A tyrosine just beyond a run of three glycines marks this site on a bacterial DUF2442 domain-containing protein. Nearby lie an acidic loop, a short strand and helices bearing both charged and hydrophobic side chains.

Target sequence: MVPRIKWVQPCEEFVLKVAFNNGVVKIYDMKSKLDEPRFSALKDKGIFRAVQVDGGGYGVSWNDEIDLSENELWMNGKELN

Starting antibody Fv: VH: QVQLQESGPGLVKPSETLSLTCTVSGFLINFARWHWVRQAPGKGLEWLGVIADEDNPEYNTPFTSRLTISVDTSKNQFSLKLSSVTAADTAVYYCARLTSRGSGHWGQGTLVTVSS VL: EIVLTQSPDFQSVTPKEKVTITCRASQSVGSYLHWYQQKPDQSPKLLIKHASTLQSGIPSRFSGSGSGTDFTLTINSLEAEDAATYYCQQAYSGQFTFGQGTKLEIK

Predicted starting complex, target first:
Amino acid sequence: MVPRIKWVQPCEEFVLKVAFNNGVVKIYDMKSKLDEPRFSALKDKGIFRAVQVDGGGYGVSWNDEIDLSENELWMNGKELN
Amino acid sequence: QVQLQESGPGLVKPSETLSLTCTVSGFLINFARWHWVRQAPGKGLEWLGVIADEDNPEYNTPFTSRLTISVDTSKNQFSLKLSSVTAADTAVYYCARLTSRGSGHWGQGTLVTVSS
Amino acid sequence: EIVLTQSPDFQSVTPKEKVTITCRASQSVGSYLHWYQQKPDQSPKLLIKHASTLQSGIPSRFSGSGSGTDFTLTINSLEAEDAATYYCQQAYSGQFTFGQGTKLEIK
Repeated sequence: MVPRIKWVQPCEEFVLKVAFNNGVVKIYDMKSKLDEPRFSALKDKGIFRAVQVDGGGYGVSWNDEIDLSENELWMNGKELN
Repeated sequence: QVQLQESGPGLVKPSETLSLTCTVSGFLINFARWHWVRQAPGKGLEWLGVIADEDNPEYNTPFTSRLTISVDTSKNQFSLKLSSVTAADTAVYYCARLTSRGSGHWGQGTLVTVSS
Repeated sequence: EIVLTQSPDFQSVTPKEKVTITCRASQSVGSYLHWYQQKPDQSPKLLIKHASTLQSGIPSRFSGSGSGTDFTLTINSLEAEDAATYYCQQAYSGQFTFGQGTKLEIK
């Protein structure tokens, strides 16, 4: 079961802090993915900081071309407690 | 630049399974959401479903018992299977990359006719 | 389920006139509402994203407005090439549903 995203916060060093509607908060590290062509524009801190939760909490996006699903953030994020 | 192309049989017999594949180029299929939409002749657009990276499909409610959407990351493809088809399933089928912010990349569409 | 209802279903229009198409959502979709244009035998083409942002390459005579449940697509000086069917599409829920369409014809 993959919960919906409640909010996302861009952090230093290309890290995302992601809160889910089930109350869990996770940290997702984008640094290693910035070498992939589809994510390379996120090296621009202005673009990286523009991340928003998509409608209904089904993912996050930085613009109309760059996004990540809630499934990726949930399965591969590290839980904070 | 992302490009999408539908492929599969254009004619399917009633009660059989309609099967289509969308080949994606210019974009890695991982970490994105991929949609199927259809349009019966003379009718409007009907959203069928979406899949992200593997095991998180969502289907339009009327199709939950008949529709399967899957992804093959090694081929950069995603697929649609619609079982137990009738003439009402005759339509142009589109694969598309749609996002909450409005990325709108569509395949050219492929007509599938359900006929004896 | 979020239902989108467009008005009108059909309109016959004269070139150079202003055309307004509305889309009403059964519940709030915020600004997650997109507009598409579809000409016969073609795939849909994105015109307006996120309620009001003009897609790159789309003429400035097209504009969008609204938020929540009530949205408007405006063509401010209709050209003959704008004869098409127009759809609104919500992207708020996981089910990206479409309005029923509005067909514009040239008189």

The prefixes H: and L: mark the binder's heavy and light chains, each numbered sequentially; unprefixed residues belong to the target. All structures and all shifts in binding are computed, and none has been checked by experiment. Each round alters the parent sequence, the best design so far, and only improvements are carried forward.

## Round 1: CDR-H3

What happens when H:Arg101Thr shortens a side chain in CDR-H3? Predicted binding is reduced. The arginine hydrogen-bonds to Gln52 and to both side chain and backbone of Ser61, and rests against Asn63. Threonine probably lacks that reach, although the variant cannot be placed reliably.

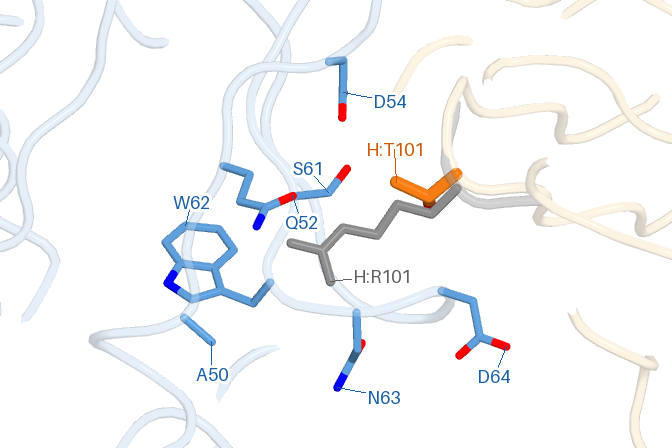
H:Arg101Thr near Gln52, Ser61 and Asn63, with the old side chain gray, the new one orange and target residues blue. The close-ups each come from a single predicted structure, whose polar contacts are dashed; a bond that most other predictions lack is treated as absent in the text.

## Round 2: CDR-H1 and CDR-H3

How does H:Phe27Met/H:Ser103Leu fare? It comes out behind in the prediction. The original residues only graze Glu65 and Asp64, respectively, and the variant's position is uncertain, so the contacts leave the loss unexplained.

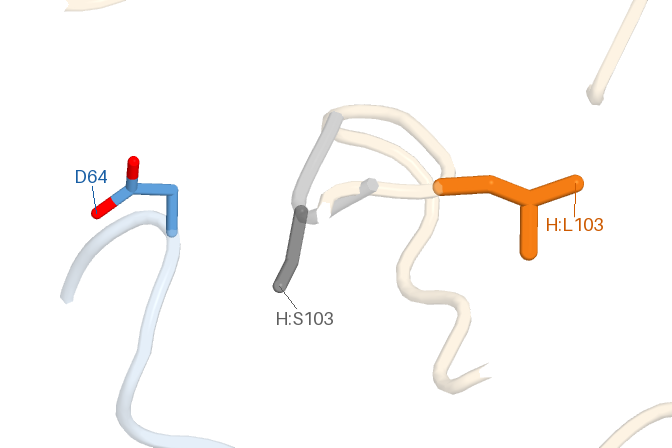
H:Ser103Leu beside Asp64, with the variant overlaid on the parent's pose.

## Round 3: CDR-H1 and CDR-H2

What do the new hydroxyls of H:Ala32Ser/H:Asn56Tyr bring? Predicted binding is unchanged. Serine hydrogen-bonds to Asp67, which alanine hardly reaches. Tyrosine gives up asparagine's hydrogen bond to Glu70 and lies against Met1, Val2, Asn71 and Met75. A gain and a loss may be cancelling.

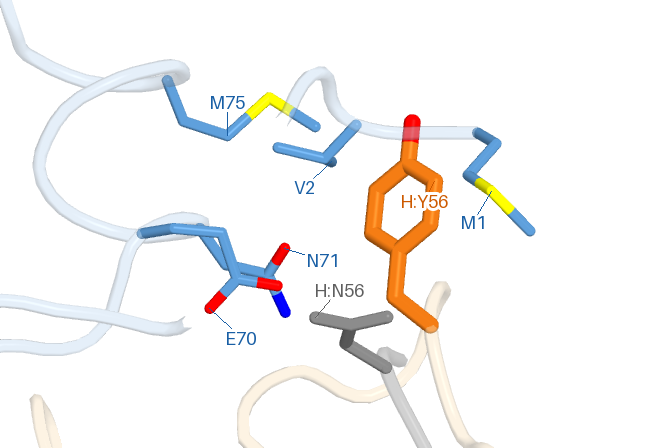
H:Asn56Tyr among Met1, Val2, Glu70, Asn71 and Met75.

## Round 4: CDR-H1

And H:Ala32Thr, on its own? The modelled interface improves, and the substitution enters the parent sequence. A marginal contact with Asp67 becomes a hydrogen bond, suggesting that a small hydroxyl donor suits this carboxylate on the target's strand.

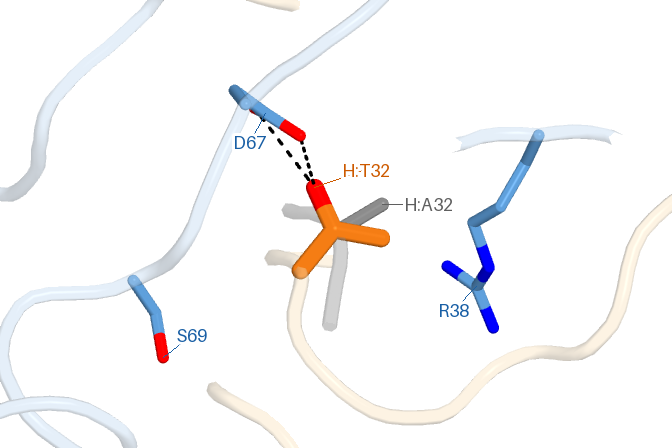
H:Ala32Thr with Arg38, Asp67 and Ser69.

## Round 5: CDR-H1

Does H:Asn30Ser, in the same loop, make a difference? It is predicted to be neutral. Both residues hydrogen-bond to Arg38 through their backbone, which probably explains why either side chain serves.

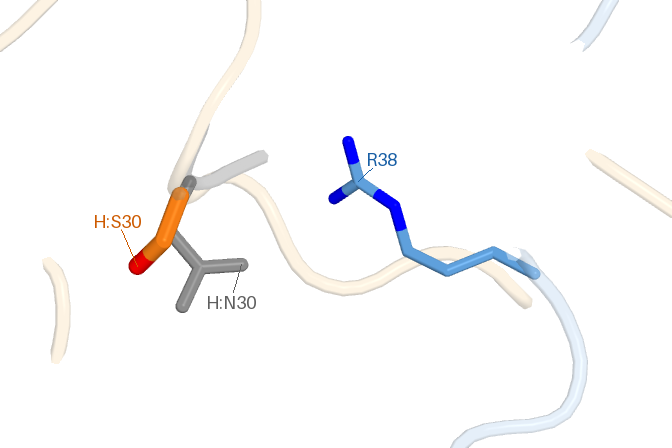
H:Asn30Ser beside Arg38.

## Round 6: CDR-H1 and CDR-H3

What follows from adding a hydroxyl and a methyl with H:Phe31Tyr/H:Gly104Ala? The pair is predicted to be beneficial and is kept. Tyrosine preserves phenylalanine's packing against Lys33, Arg38, Phe39, Leu68 and Glu72. It also touches and hydrogen-bonds to Glu36, while its backbone gains a further bond to Ser69. Position H:104 has no lasting target contact either way, but H:Thr99 now bonds to the backbone of Asp64. Alanine may be steadying that loop, so neither substitution can take sole credit.

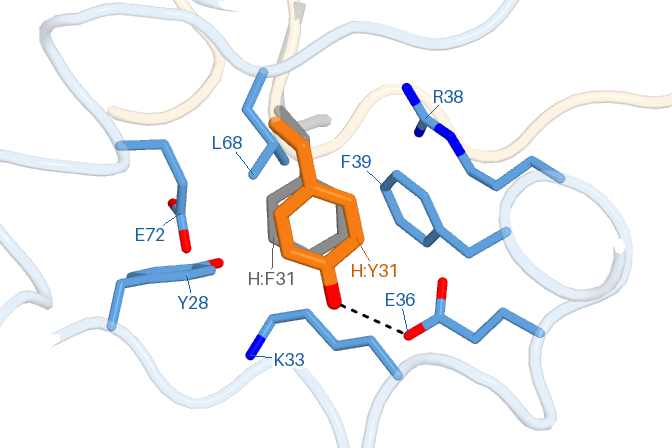
H:Phe31Tyr among Lys33, Glu36, Arg38, Phe39, Leu68 and Glu72.

## Round 7: CDR-H3 and the light framework

What if two side chains are trimmed by H:Thr99Ser/L:Lys49Ala? The modelled interface deteriorates sharply. Serine loses threonine's bond to the Asp64 backbone, and alanine loses lysine's salt bridge to Asp64. The bridge from H:Arg97 to Glu65 also disappears. A looser hold on the acidic loop is the likely cause.

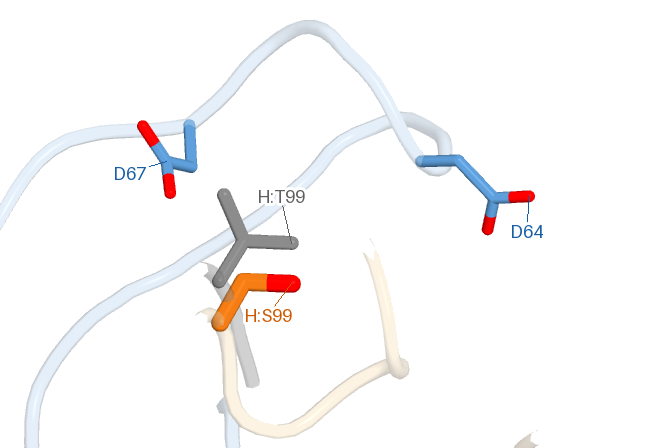
H:Thr99Ser near Asp64 and Asp67.

## Round 8: CDR-H1 and CDR-H2

How do two familiar substitutions combine in H:Asn30Ser/H:Asn56Tyr? They are predicted to be deleterious. Serine keeps the backbone bond to Arg38, while tyrosine trades asparagine's hydrogen bond with Asn71 for packing against Met1, Val2 and Met75. H:Glu58 also ends up near the like-charged Glu70. Since the serine alone is neutral in an earlier parent, suspicion falls on the tyrosine.

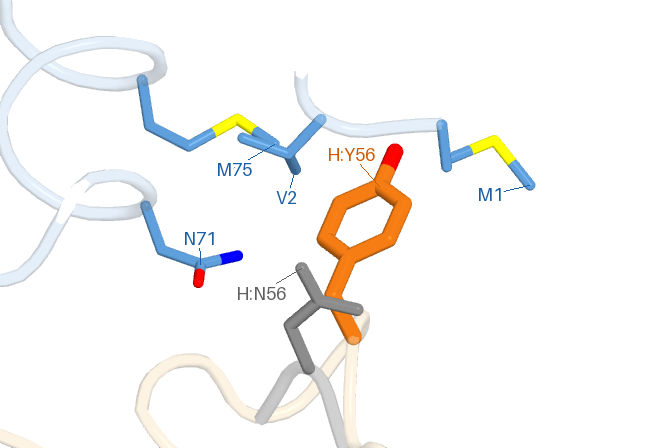
H:Asn56Tyr with Met1, Val2, Asn71 and Met75.

## Round 9: CDR-H2 and CDR-L3

Does the site welcome the more hydrophobic H:Asn56Ile/L:Ser93Trp? Predicted binding is reduced. Isoleucine loses hold of Asn71, and tryptophan, despite its size, only brushes Tyr58 as serine does. H:Thr99 also loses its bond to Asp64. Polar contacts seem to be surrendered for little new packing.

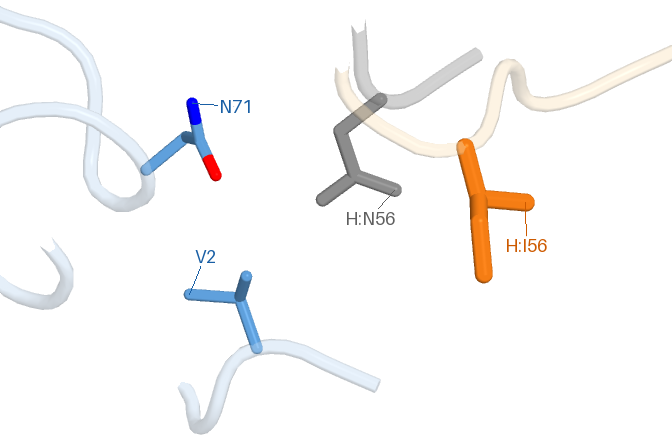
H:Asn56Ile near Val2 and Asn71.

## Round 10: CDR-H3

What does an aromatic ring do in H:Leu98Phe? The variant comes out level in the prediction and is set aside. Neither residue makes a sustained contact with the target.

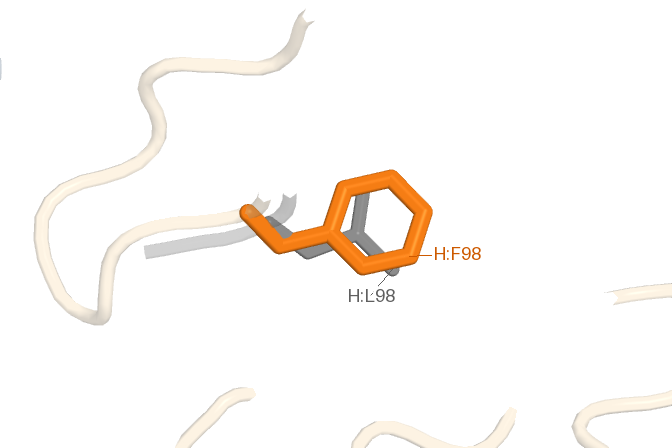
H:Leu98Phe, with no target residue close enough to draw.

## Round 11: CDR-H1 and CDR-L3

Can two tyrosines be exchanged through H:Tyr31Arg/L:Tyr92Trp? The modelled interface deteriorates. Arginine forms salt bridges with Glu36 and Glu72, but also sits close to Lys33 and Arg38, whose repulsion may offset them. Tryptophan still lies against Gly55 and Gly56 but loses the backbone hydrogen bond to Gly56. Either substitution could be responsible.

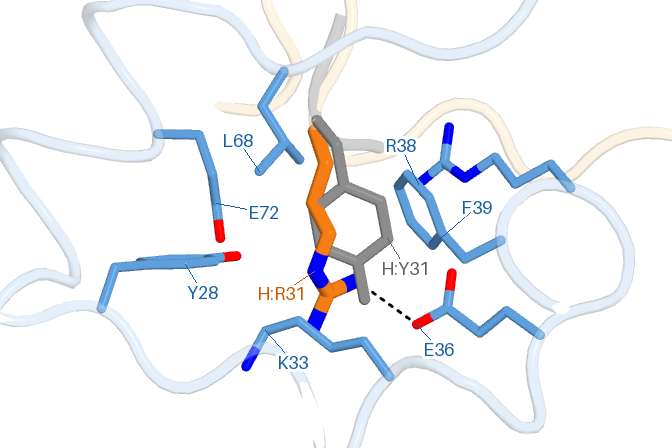
H:Tyr31Arg among Lys33, Glu36, Arg38 and Glu72.

## Round 12: CDR-H3 and the light framework

What about enlarging side chains with H:Thr99His/L:Lys49Arg? This comes out behind in the prediction. Arginine maintains the Asp64 salt bridge, and histidine swaps the bond to the Asp64 backbone for bonds to Asp54 and Asp67. However, H:Arg97 releases Glu65 and H:Ser100 leaves Asp54, so the new contacts may come at their neighbours' expense.

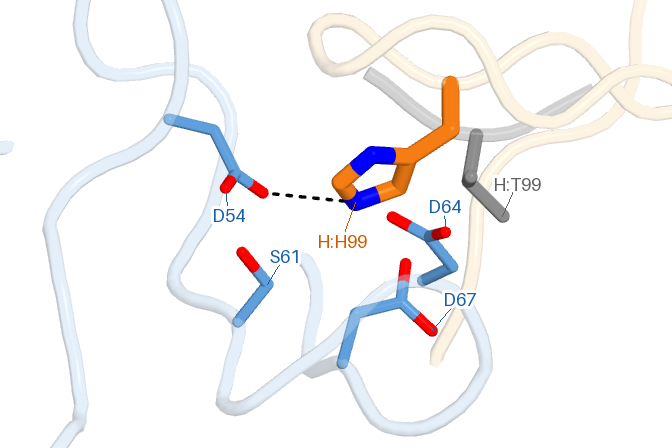
H:Thr99His with Asp54, Ser61, Asp64 and Asp67.

## Round 13: CDR-H1 and CDR-H2

Where does the less polar H:Tyr31Met/H:Asn56Val land? It is predicted to be neutral. Methionine loses Glu36 and Arg38 but retains Lys33, Phe39, Leu68, Glu72 and the backbone pairing with Ser69. Valine lets go of Asn71, while H:Asn30 gains a hydrogen bond to Arg38. Apparently neither the tyrosine's hydroxyl nor the asparagine at H:56 is indispensable.

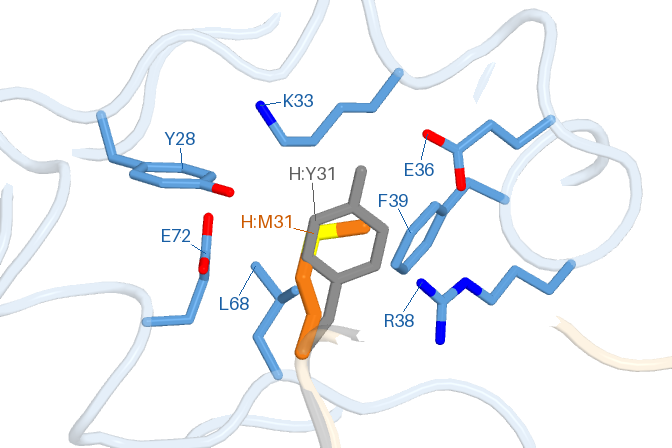
H:Tyr31Met among Lys33, Glu36, Phe39, Leu68 and Glu72.

## Round 14: CDR-H1 and CDR-H3

What comes of H:Thr32Tyr/H:Arg101Lys, which conserves a hydroxyl and a charge? Predicted binding is greatly reduced. Tyrosine leans on Arg38 and Asp67 without threonine's hydrogen bond. Lysine touches Ser61 but makes none of arginine's bonds to Gln52 and Ser61, and H:Arg97 loses Glu65. Keeping the chemical class seems insufficient when the geometry changes.

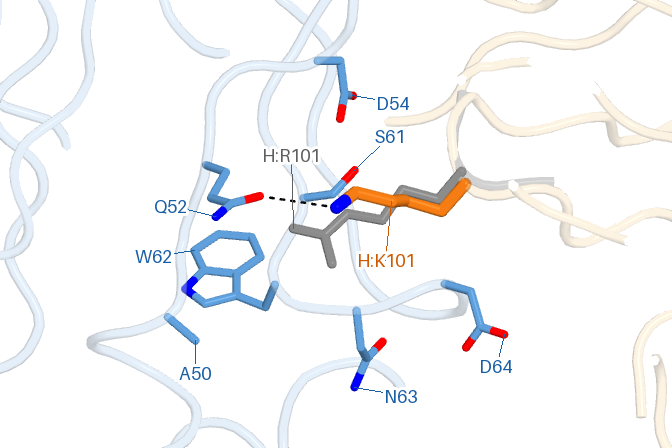
H:Arg101Lys near Gln52, Ser61, Asn63 and Asp64.

## Round 15: CDR-L1

How does the light chain take L:Tyr32Thr? The substitution is predicted to be deleterious. The ring lies against Asp54 and Gly55, whereas threonine makes no stable contact, and L:Tyr92 loses Gly55 too. Glycine leaves the backbone exposed, which probably suits a broad, flat ring.

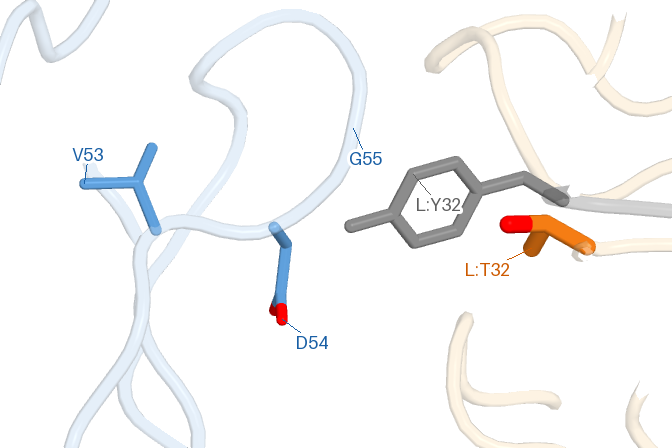
L:Tyr32Thr beside Val53, Asp54 and Gly55.

## Round 16: CDR-L1

And a charge at the same position, L:Tyr32Glu? It falls far behind in the prediction. The ring's contacts vanish again, and L:Tyr92 now loses its packing against both Gly55 and Gly56. Repulsion from Asp54 may explain why glutamate costs more than threonine.

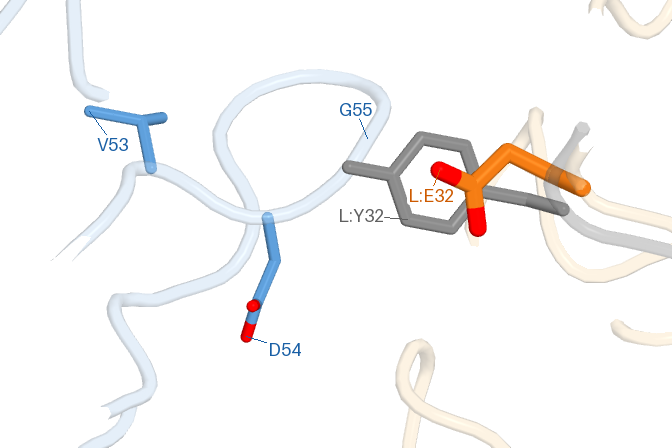
L:Tyr32Glu beside Val53, Asp54 and Gly55.

## Round 17: CDR-H2 and CDR-H3

What should we expect from H:Pro57Ala/H:Leu98Phe? Predicted binding is improved, and both join the parent sequence. Neither position steadily touches the target before or after, and H:Ser103 loses its packing against Asp64, so contacts do not explain the gain. Because H:Leu98Phe alone is neutral, replacing the proline appears to matter, by itself or with the phenylalanine, perhaps through loop shape.

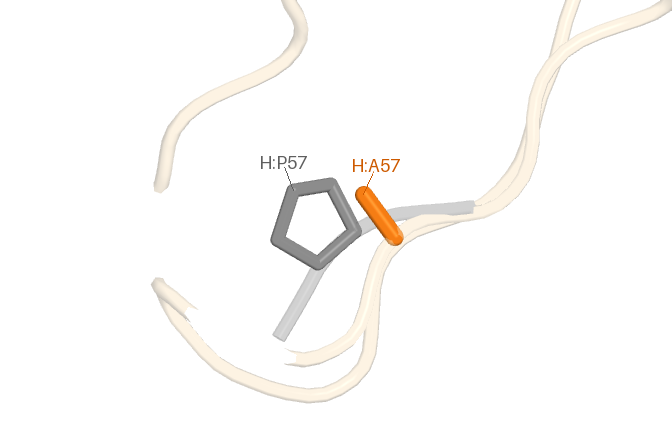
H:Pro57Ala, with no target residue near enough to show.

## Round 18: CDR-H1 and CDR-L3

How does added bulk play out in H:Leu28Phe/L:Gly94Ala? The modelled interface deteriorates markedly. Phenylalanine keeps leucine's backbone bond to Arg38, and alanine turns a glancing contact with Tyr58 into packing and a backbone hydrogen bond. Yet CDR-H3 changes partners: it gains bonds to Asp54, Trp62 and Asp67, while H:Arg101 loses Gln52 and H:Ser103 loses Glu65. These mixed changes do not readily explain so large a drop.

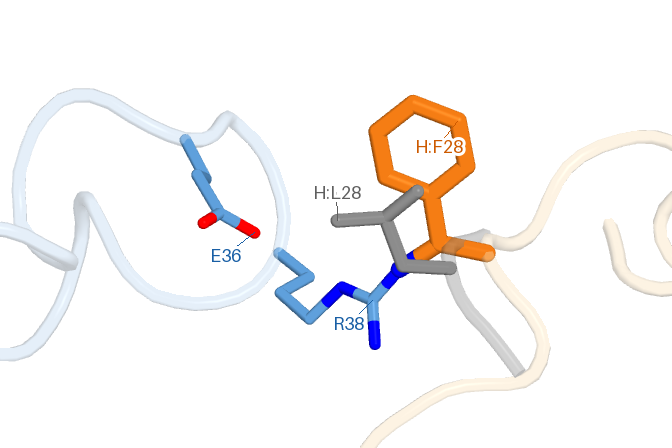
H:Leu28Phe near Glu36 and Arg38.

## What the target wants

The best design comes from round 17 and carries H:Phe31Tyr/H:Ala32Thr/H:Pro57Ala/H:Leu98Phe/H:Gly104Ala. It is far ahead of the start in the prediction, with a confidently modelled interface.

Final sequence: VH: QVQLQESGPGLVKPSETLSLTCTVSGFLINYTRWHWVRQAPGKGLEWLGVIADEDNAEYNTPFTSRLTISVDTSKNQFSLKLSSVTAADTAVYYCARFTSRGSAHWGQGTLVTVSS VL: EIVLTQSPDFQSVTPKEKVTITCRASQSVGSYLHWYQQKPDQSPKLLIKHASTLQSGIPSRFSGSGSGTDFTLTINSLEAEDAATYYCQQAYSGQFTFGQGTKLEIK

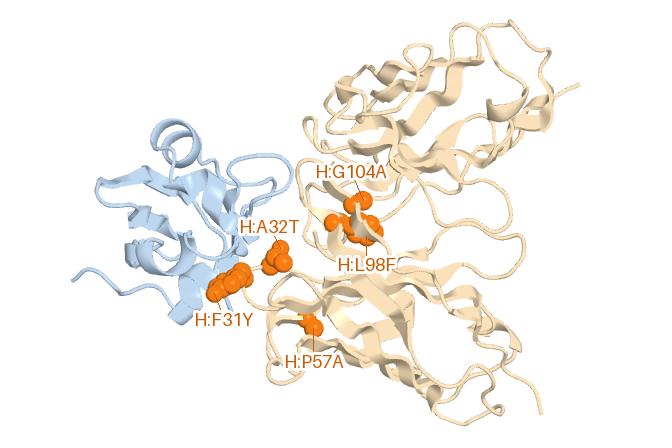
The final complex, with the target pale blue, the binder pale orange and side chains that differ from the start as orange spheres.

In CDR-H1, the predictions favor a large, uncharged side chain at H:31 against Phe39 and Leu68, with tyrosine also reaching Glu36, and a small hydroxyl donor at H:32 for Asp67. Along the acidic loop and adjoining strands, they favor positive charges and well-placed donors: H:Arg97 for Glu65 and Asp67, H:Thr99 and L:Lys49 for Asp64, and H:Arg101 for Gln52 and Ser61. The glycine-rich loop is best served by tyrosines at L:32 and L:92, while H:Arg33, never varied, covers Tyr58 and pairs with Glu70. Asparagine at H:56 suits Glu70 and Asn71, though it appears replaceable, and positions without direct contact, such as H:57, deserve attention too.

The predictions argue against shortening H:Arg101 or replacing the ring at L:32 with a small or, especially, an acidic residue. With less certainty, since these changes come in pairs, they also disfavor positive charge at H:31, bulk at H:32, and substitutions that loosen the hold on Asp64 and Glu65.